User: The target is a HIT domain-containing protein.

Target sequence: MPETPQQLYERVADALQMPPLEEWDSWPFEGDIRPKRLHPPEPEPRIQGQDGVDCGACSKPDSEYLWANERWRLMAPEPSGLPVIVLLEPRAHHAGPADLPDDLAREQGVMLGLVERAVLSVGEIARVHIGRWGEGAEHLHWWFIARPAEFGQLRSSFAEIWDSVLPPTPTDVWQDNLARVVRHLEAHAPA

Starting nanobody sequence: EVQLLESGGGEVQPGGSLRLSCAASGFTVNIHFMSWYRQAPGKQREWVSTINVIGGTKYAESVKGRFTISRDNAKNTLYLQMSSLRAEDTAVYYCAKGASAPGMGRYGFSSWGQGTLVTVKP

Predicted starting complex, target first:
Amino acid sequence: MPETPQQLYERVADALQMPPLEEWDSWPFEGDIRPKRLHPPEPEPRIQGQDGVDCGACSKPDSEYLWANERWRLMAPEPSGLPVIVLLEPRAHHAGPADLPDDLAREQGVMLGLVERAVLSVGEIARVHIGRWGEGAEHLHWWFIARPAEFGQLRSSFAEIWDSVLPPTPTDVWQDNLARVVRHLEAHAPA
Amino acid sequence: EVQLLESGGGEVQPGGSLRLSCAASGFTVNIHFMSWYRQAPGKQREWVSTINVIGGTKYAESVKGRFTISRDNAKNTLYLQMSSLRAEDTAVYYCAKGASAPGMGRYGFSSWGQGTLVTVKP
Repeated sequence: MPETPQQLYERVADALQMPPLEEWDSWPFEGDIRPKRLHPPEPEPRIQGQDGVDCGACSKPDSEYLWANERWRLMAPEPSGLPVIVLLEPRAHHAGPADLPDDLAREQGVMLGLVERAVLSVGEIARVHIGRWGEGAEHLHWWFIARPAEFGQLRSSFAEIWDSVLPPTPTDVWQDNLARVVRHLEAHAPA
Repeated sequence: EVQLLESGGGEVQPGGSLRLSCAASGFTVNIHFMSWYRQAPGKQREWVSTINVIGGTKYAESVKGRFTISRDNAKNTLYLQMSSLRAEDTAVYYCAKGASAPGMGRYGFSSWGQGTLVTVKP
């Protein structure tokens, strides 16, 4: 049987342990650290746009996106340490990949490949990390996070932490990188 | 604190020109989507124009060819150059900072100024 949240908490709360961080080449910090105390389970809060109510993405006009077609829209967060981060959303409100109608689900695969190629087209990018978490907003959004060439130290799940540790990409460089992504989509995306 | 302060409104004859300004503080204009909206008496607020983070501009059909959005990064200021003004352009014009992209699951919401009145005389 699956553990209840309370059963899980009771099993692990006094048994937290440190992984061997010194052996993790990509871990961005050094020094002595310890795990924070694990808090007991609590009810799941509502997230932004849950059930389509007051959804920020649904109310945002196309003019506030870098690129859009009939079914998809692309945006970017503020400049940060990694050279390119973009988000891909379906235009229609869907909570996740499991909720997409068949035509959008098929096109999602095409779009993931296309946006990855668009990010790679910026140049000096070794990998694009693609993720969906859904923890803050319900409207489906895929993250595309560029790992720069020749920086293996920035690999794996720690890339997002490194994004905060590195100083922000200079504005002109960041703007040029985004322009390259948009040009690629304009040239290759379906109408 | 994010602040947006519109100015440059006033009365103008049909066919005339005005330049609106929006002085921004608490954030950097050129790394955000910046928009102009307007609200005529008794009507809903409507989108006028947006400049995106890579310099791309878009305009409502009703203002295309007559209005130009721009920014001055050194002054952290957004502009709307309006020409060939018509009576239907009479409205309070608002500057808006676009909503933030969701970072780590968060959404920001748009911020607005208090507006500047443009009146095109009959």

Reply: All structures and binding effects discussed here are computed predictions, not experimental findings.

User: Does the V53H/Y107T mutant bind more tightly or more loosely than the starting nanobody, our first reference? In the binder's CDR2, V53 rests against target W174 and makes a backbone hydrogen bond to Q175. In CDR3, Y107 contacts target Q48 and A137 and hydrogen-bonds to E89.

Reply: Far more loosely, the predictions say. No reliable bound arrangement emerges. Histidine may fit poorly beside target W174, and threonine is probably too short to reach target E89, but their effects cannot be separated.

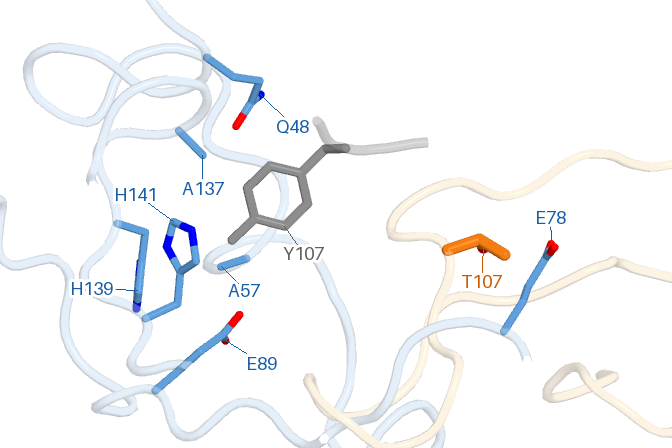
Y107T is shown near target Q48, E89 and A137, with the old side chain gray, the new one orange and target residues blue. Here and below, any dashes link polar atoms that lie close in one sampled model; the text follows the consensus of the predictions, so the two can differ.

User: Say what S100D does to the interaction. This CDR3 serine only grazes target K60 and E78.

Reply: It is predicted to loosen the interaction. The mutant's position on the target is uncertain, though repulsion between the new aspartate and target E78 is a plausible cause.

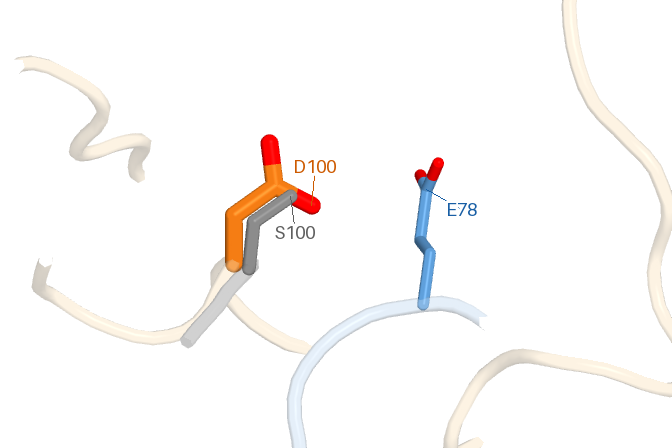
Binder mutation S100D is shown beside target E78.

User: Y107V on its own: good idea or bad idea for binding? It replaces the CDR3 tyrosine that meets target Q48, E89 and A137.

Reply: Neither, really. Predicted binding holds steady, and the reference stays. Valine still touches target Q48 but gives up A137 and the hydrogen bond to E89, which suggests those two contacts contribute little.

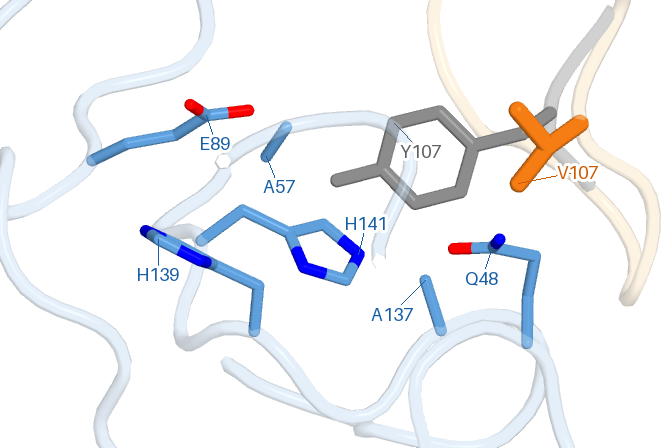
Y107V is shown with target Q48, E89 and A137.

User: Is F33Y/G98N a tighter or looser binder? F33 in CDR1 lies along target S63, E64, Y65 and L66, while G98 in CDR3 just brushes target E64.

Reply: Much looser than the reference, by prediction, with no dependable placement on the target. The added hydroxyl may crowd a snug site, or asparagine may disturb a loop shape that glycine allows. Either could account for the loss.

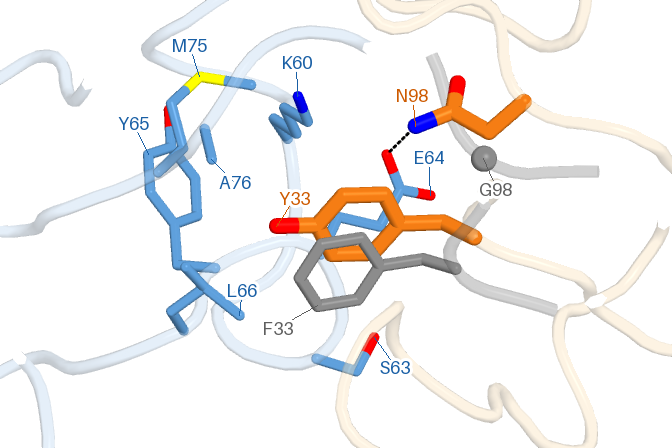
F33Y/G98N is shown along target S63, E64, Y65 and L66.

User: What does A99E do? A99, in CDR3, has a backbone hydrogen bond to target K60.

Reply: Nothing notable; the modelled interaction holds, and the mutation is not kept. Glutamate makes only marginal contact with target K60, and the hydrogen bond is gone. Placing opposite charges near each other does not guarantee a useful salt bridge.

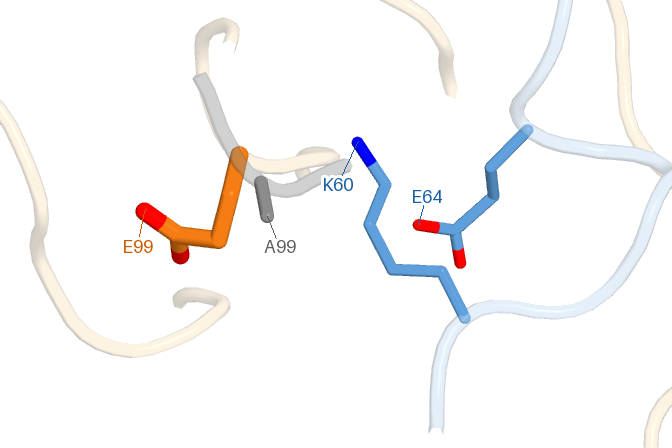
A99E is shown near target K60 and E64.

User: Is F109V a good idea for binding? This CDR3 phenylalanine has only a glancing contact with target Q48.

Reply: Bad idea; predicted binding drops sharply, and no convincing complex forms. So faint a contact does not explain the loss. The ring may instead support the shape of the binder's own CDR3.

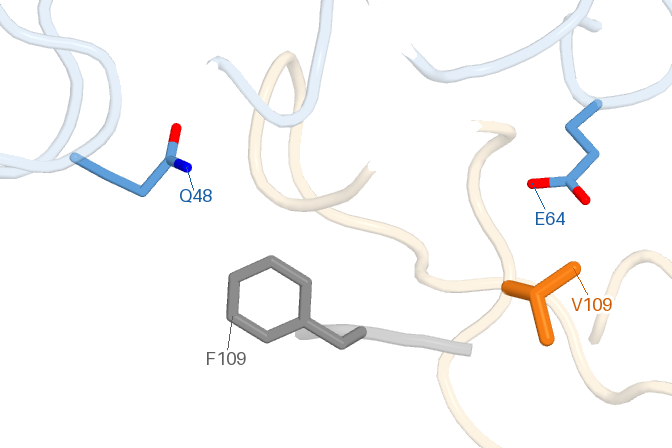
F109V is shown with target Q48 and E64.

User: Does I54F bind more tightly or more loosely? I54, in CDR2, nestles against a target helix at Q175, L178, A179 and V182.

Reply: More loosely, according to the predictions. The new contacts cannot be assigned with confidence. Both residues are hydrophobic, so shape is the likely issue: a broad, flat ring may suit this helix face less well than branched isoleucine.

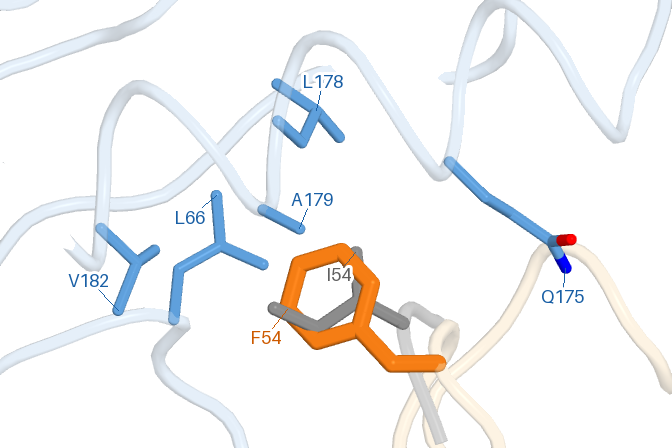
I54F is shown against target Q175, L178, A179 and V182.

User: Say what V53Y/S110Y does. V53 is the CDR2 residue at target W174 and Q175, and S110 in CDR3 skims target E64.

Reply: It greatly loosens the computed interaction, leaving the binding geometry unresolved. Both mutants with a large ring at binder position 53 fare badly, which hints at limited room beside target W174. Each carries another mutation, however, so that remains tentative.

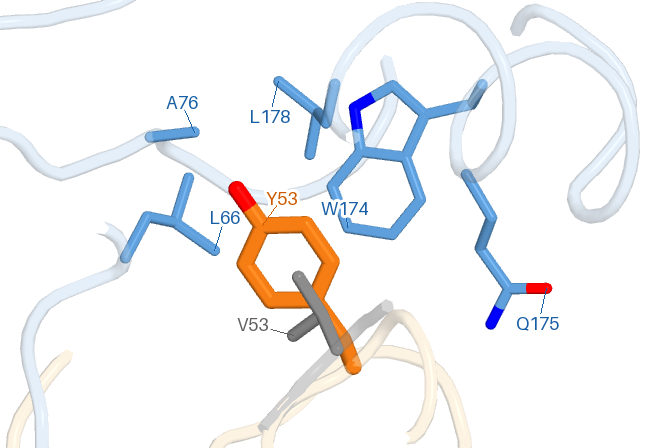
V53Y is shown near target L66, W174, Q175 and L178.

User: P102K: good idea or bad? This CDR3 proline sits against target M75, L87 and H141.

Reply: Good idea; predicted affinity rises, and this mutant becomes the reference. Lysine leaves proline's partners and lies against target E78. Binder S100 gains a hydrogen bond to that same glutamate, and binder A101 pairs with it backbone to backbone, while binder H32 loses its hydrogen bond there. Binder M104 also gains contact with target I145.

Removing proline's constraint probably lets CDR3 settle differently, and a positive charge should suit the acidic neighbor.

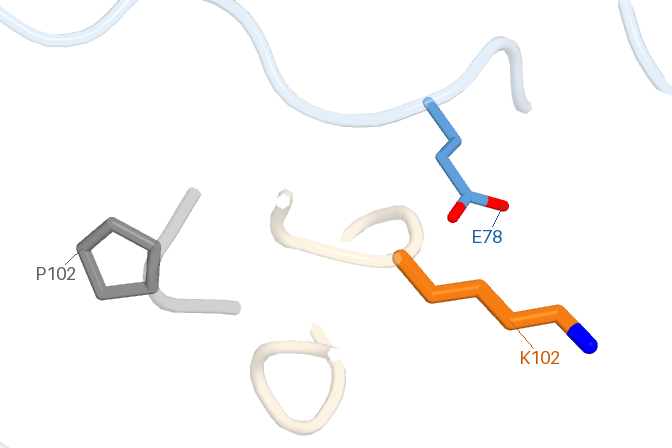
P102K is shown beside target E78.

User: With P102K in place, does V53P bind more tightly or more loosely? The CDR2 valine still touches target W174 and has its backbone hydrogen bond to Q175.

Reply: More tightly than the reference, as modelled, so V53P is carried forward. Proline preserves both contacts, while binder A99 loses its backbone hydrogen bond to target K60. The contacts therefore do not explain the gain. Proline may steady CDR2 in a suitable shape while remaining compact enough to fit.

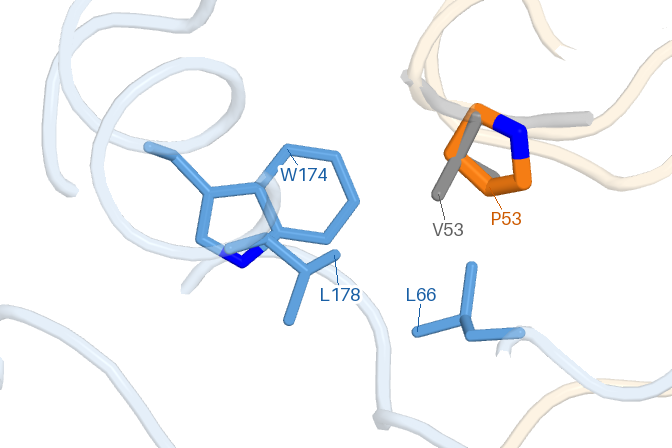
V53P is shown with target L66, W174 and L178.

User: What does F33A/T50Q do to the interaction? F33 in CDR1 covers target S63 through L66, and T50 in CDR2 touches target S63.

Reply: It is expected to loosen it severely, and the mutant has no well-defined bound position. Alanine removes a ring that spans the target segment, while the longer glutamine may crowd target S63. The blame cannot be assigned to either alone.

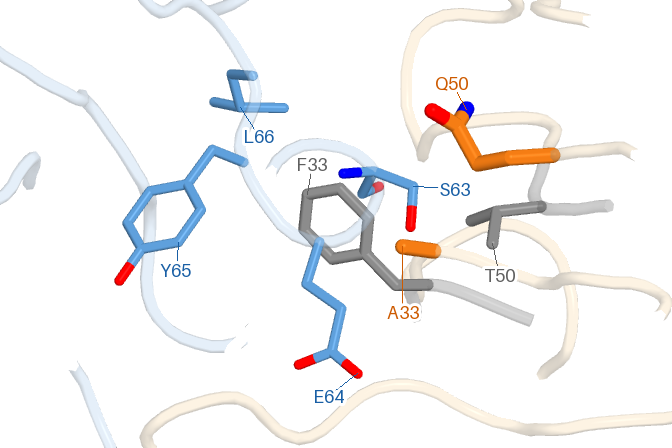
F33A/T50Q is shown along target S63, E64, Y65 and L66.

User: Is N30D good or bad for binding? N30, in CDR1, makes a backbone hydrogen bond to target Q175.

Reply: Neither. Computed binding stays level, so the reference keeps N30. Aspartate retains the hydrogen bond, and binder I31 picks up a contact with target E78. A bond made through the backbone can plausibly tolerate a similarly sized side chain.

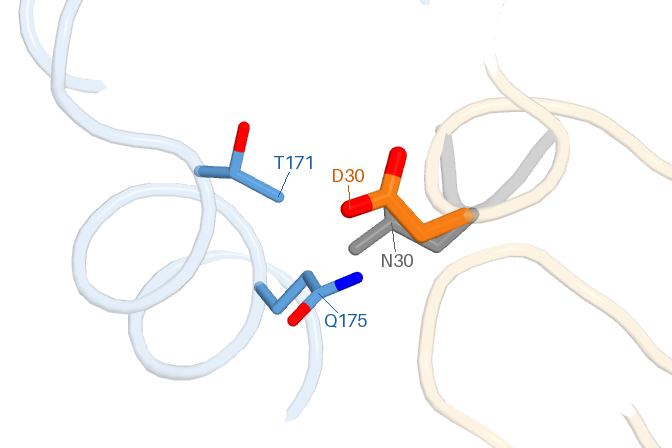
N30D is shown near target T171 and Q175.

User: Does N52F make binding tighter or looser? This CDR2 asparagine leans on target L66.

Reply: Far looser, in the predictions, with no trustworthy view of the new contacts. A hydrophobic ring might seem a natural partner for leucine, but there may be too little space, or asparagine's polar group may help organize CDR2.

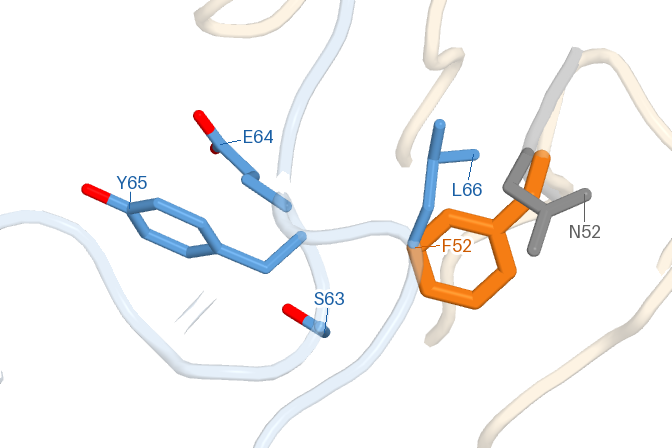
N52F is shown beside target S63, E64, Y65 and L66.

User: Say what A101L/M104F does. Both are in CDR3: A101 shares a backbone-to-backbone hydrogen bond with target E78, and M104 contacts target W133, W143, I145 and E160.

Reply: It tightens the predicted interaction, and both mutations join the reference. L101 keeps the backbone bond and adds contacts with target P77, L87 and W143. F104 retains target W143, I145 and E160, loses W133, and gains I85 and D163.

The larger nonpolar side chains probably cover the hydrophobic face of the target's strands more fully, although their individual contributions are unknown.

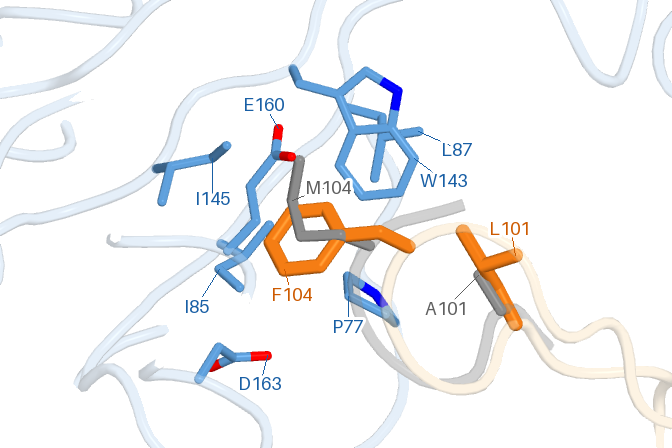
A101L/M104F is shown among target P77, I85, L87, W143, I145, E160 and D163.

User: I31A/K58E: good idea or bad? I31 in CDR1 touches target P79, T171 and W174, and K58 in CDR2 meets target S63.

Reply: Bad idea; modelled binding falls steeply, and the reference stands. A31 still reaches target P79 and W174 but loses T171, while E58 stays against target S63. Farther away, binder F104 loses target I85 and D163.

The smaller alanine may let the binder shift, and glutamate may be repelled by target D62 and E64. Neither explanation is tested separately.

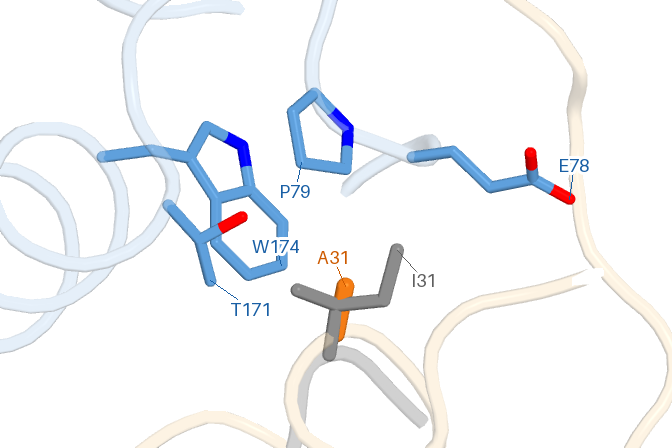
I31A is shown with target E78, P79, T171 and W174.

User: Which design comes out best overall?

Reply: The one carrying V53P/A101L/P102K/M104F. It is predicted to bind far better than the starting nanobody, and its interface is modelled with confidence.

Final sequence: EVQLLESGGGEVQPGGSLRLSCAASGFTVNIHFMSWYRQAPGKQREWVSTINPIGGTKYAESVKGRFTISRDNAKNTLYLQMSSLRAEDTAVYYCAKGASLKGFGRYGFSSWGQGTLVTVKP

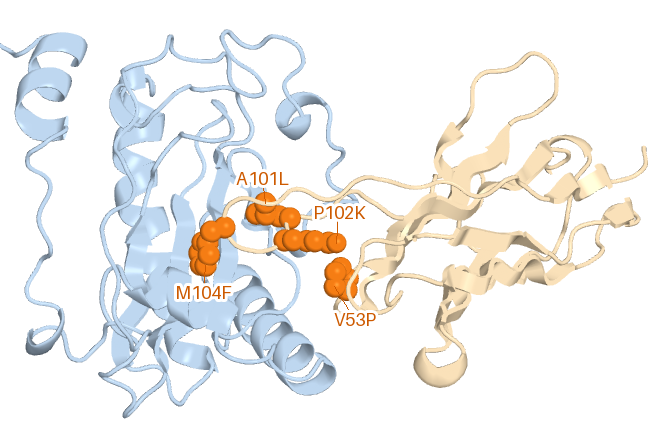
The whole final complex is shown with the target pale blue, the binder pale orange and the side chains that differ from the start as orange spheres.

User: What does this target want from a binder?

Reply: The predictions favor well-fitted nonpolar side chains across all three CDRs. In CDR3, the bulky pair L101 and F104 covers the target's strand residues I85, L87, W143 and I145. In CDR1, aromatic F33 spans target S63 through L66, and branched I31 meets target P79, T171 and W174. In CDR2, compact P53 and branched I54 fit the target helix from W174 to V182.

The polar focus is target E78, which is served by a small hydrogen-bonding serine at binder position 100, the backbone at 101, and lysine in place of proline at 102. Binder positions 30 and 53 add backbone hydrogen bonds to target Q175. The binder tolerates N30D, A99E and Y107V in the backgrounds where they appear, without a predicted gain.

The predictions argue against phenylalanine at binder positions 52 and 54, aspartate at 100, and shrinking F109 to valine. More tentatively, because the evidence comes from paired mutations, they also discourage large rings at binder position 53, replacing F33, trimming I31, and putting a longer side chain at 50 or a negative charge at 58.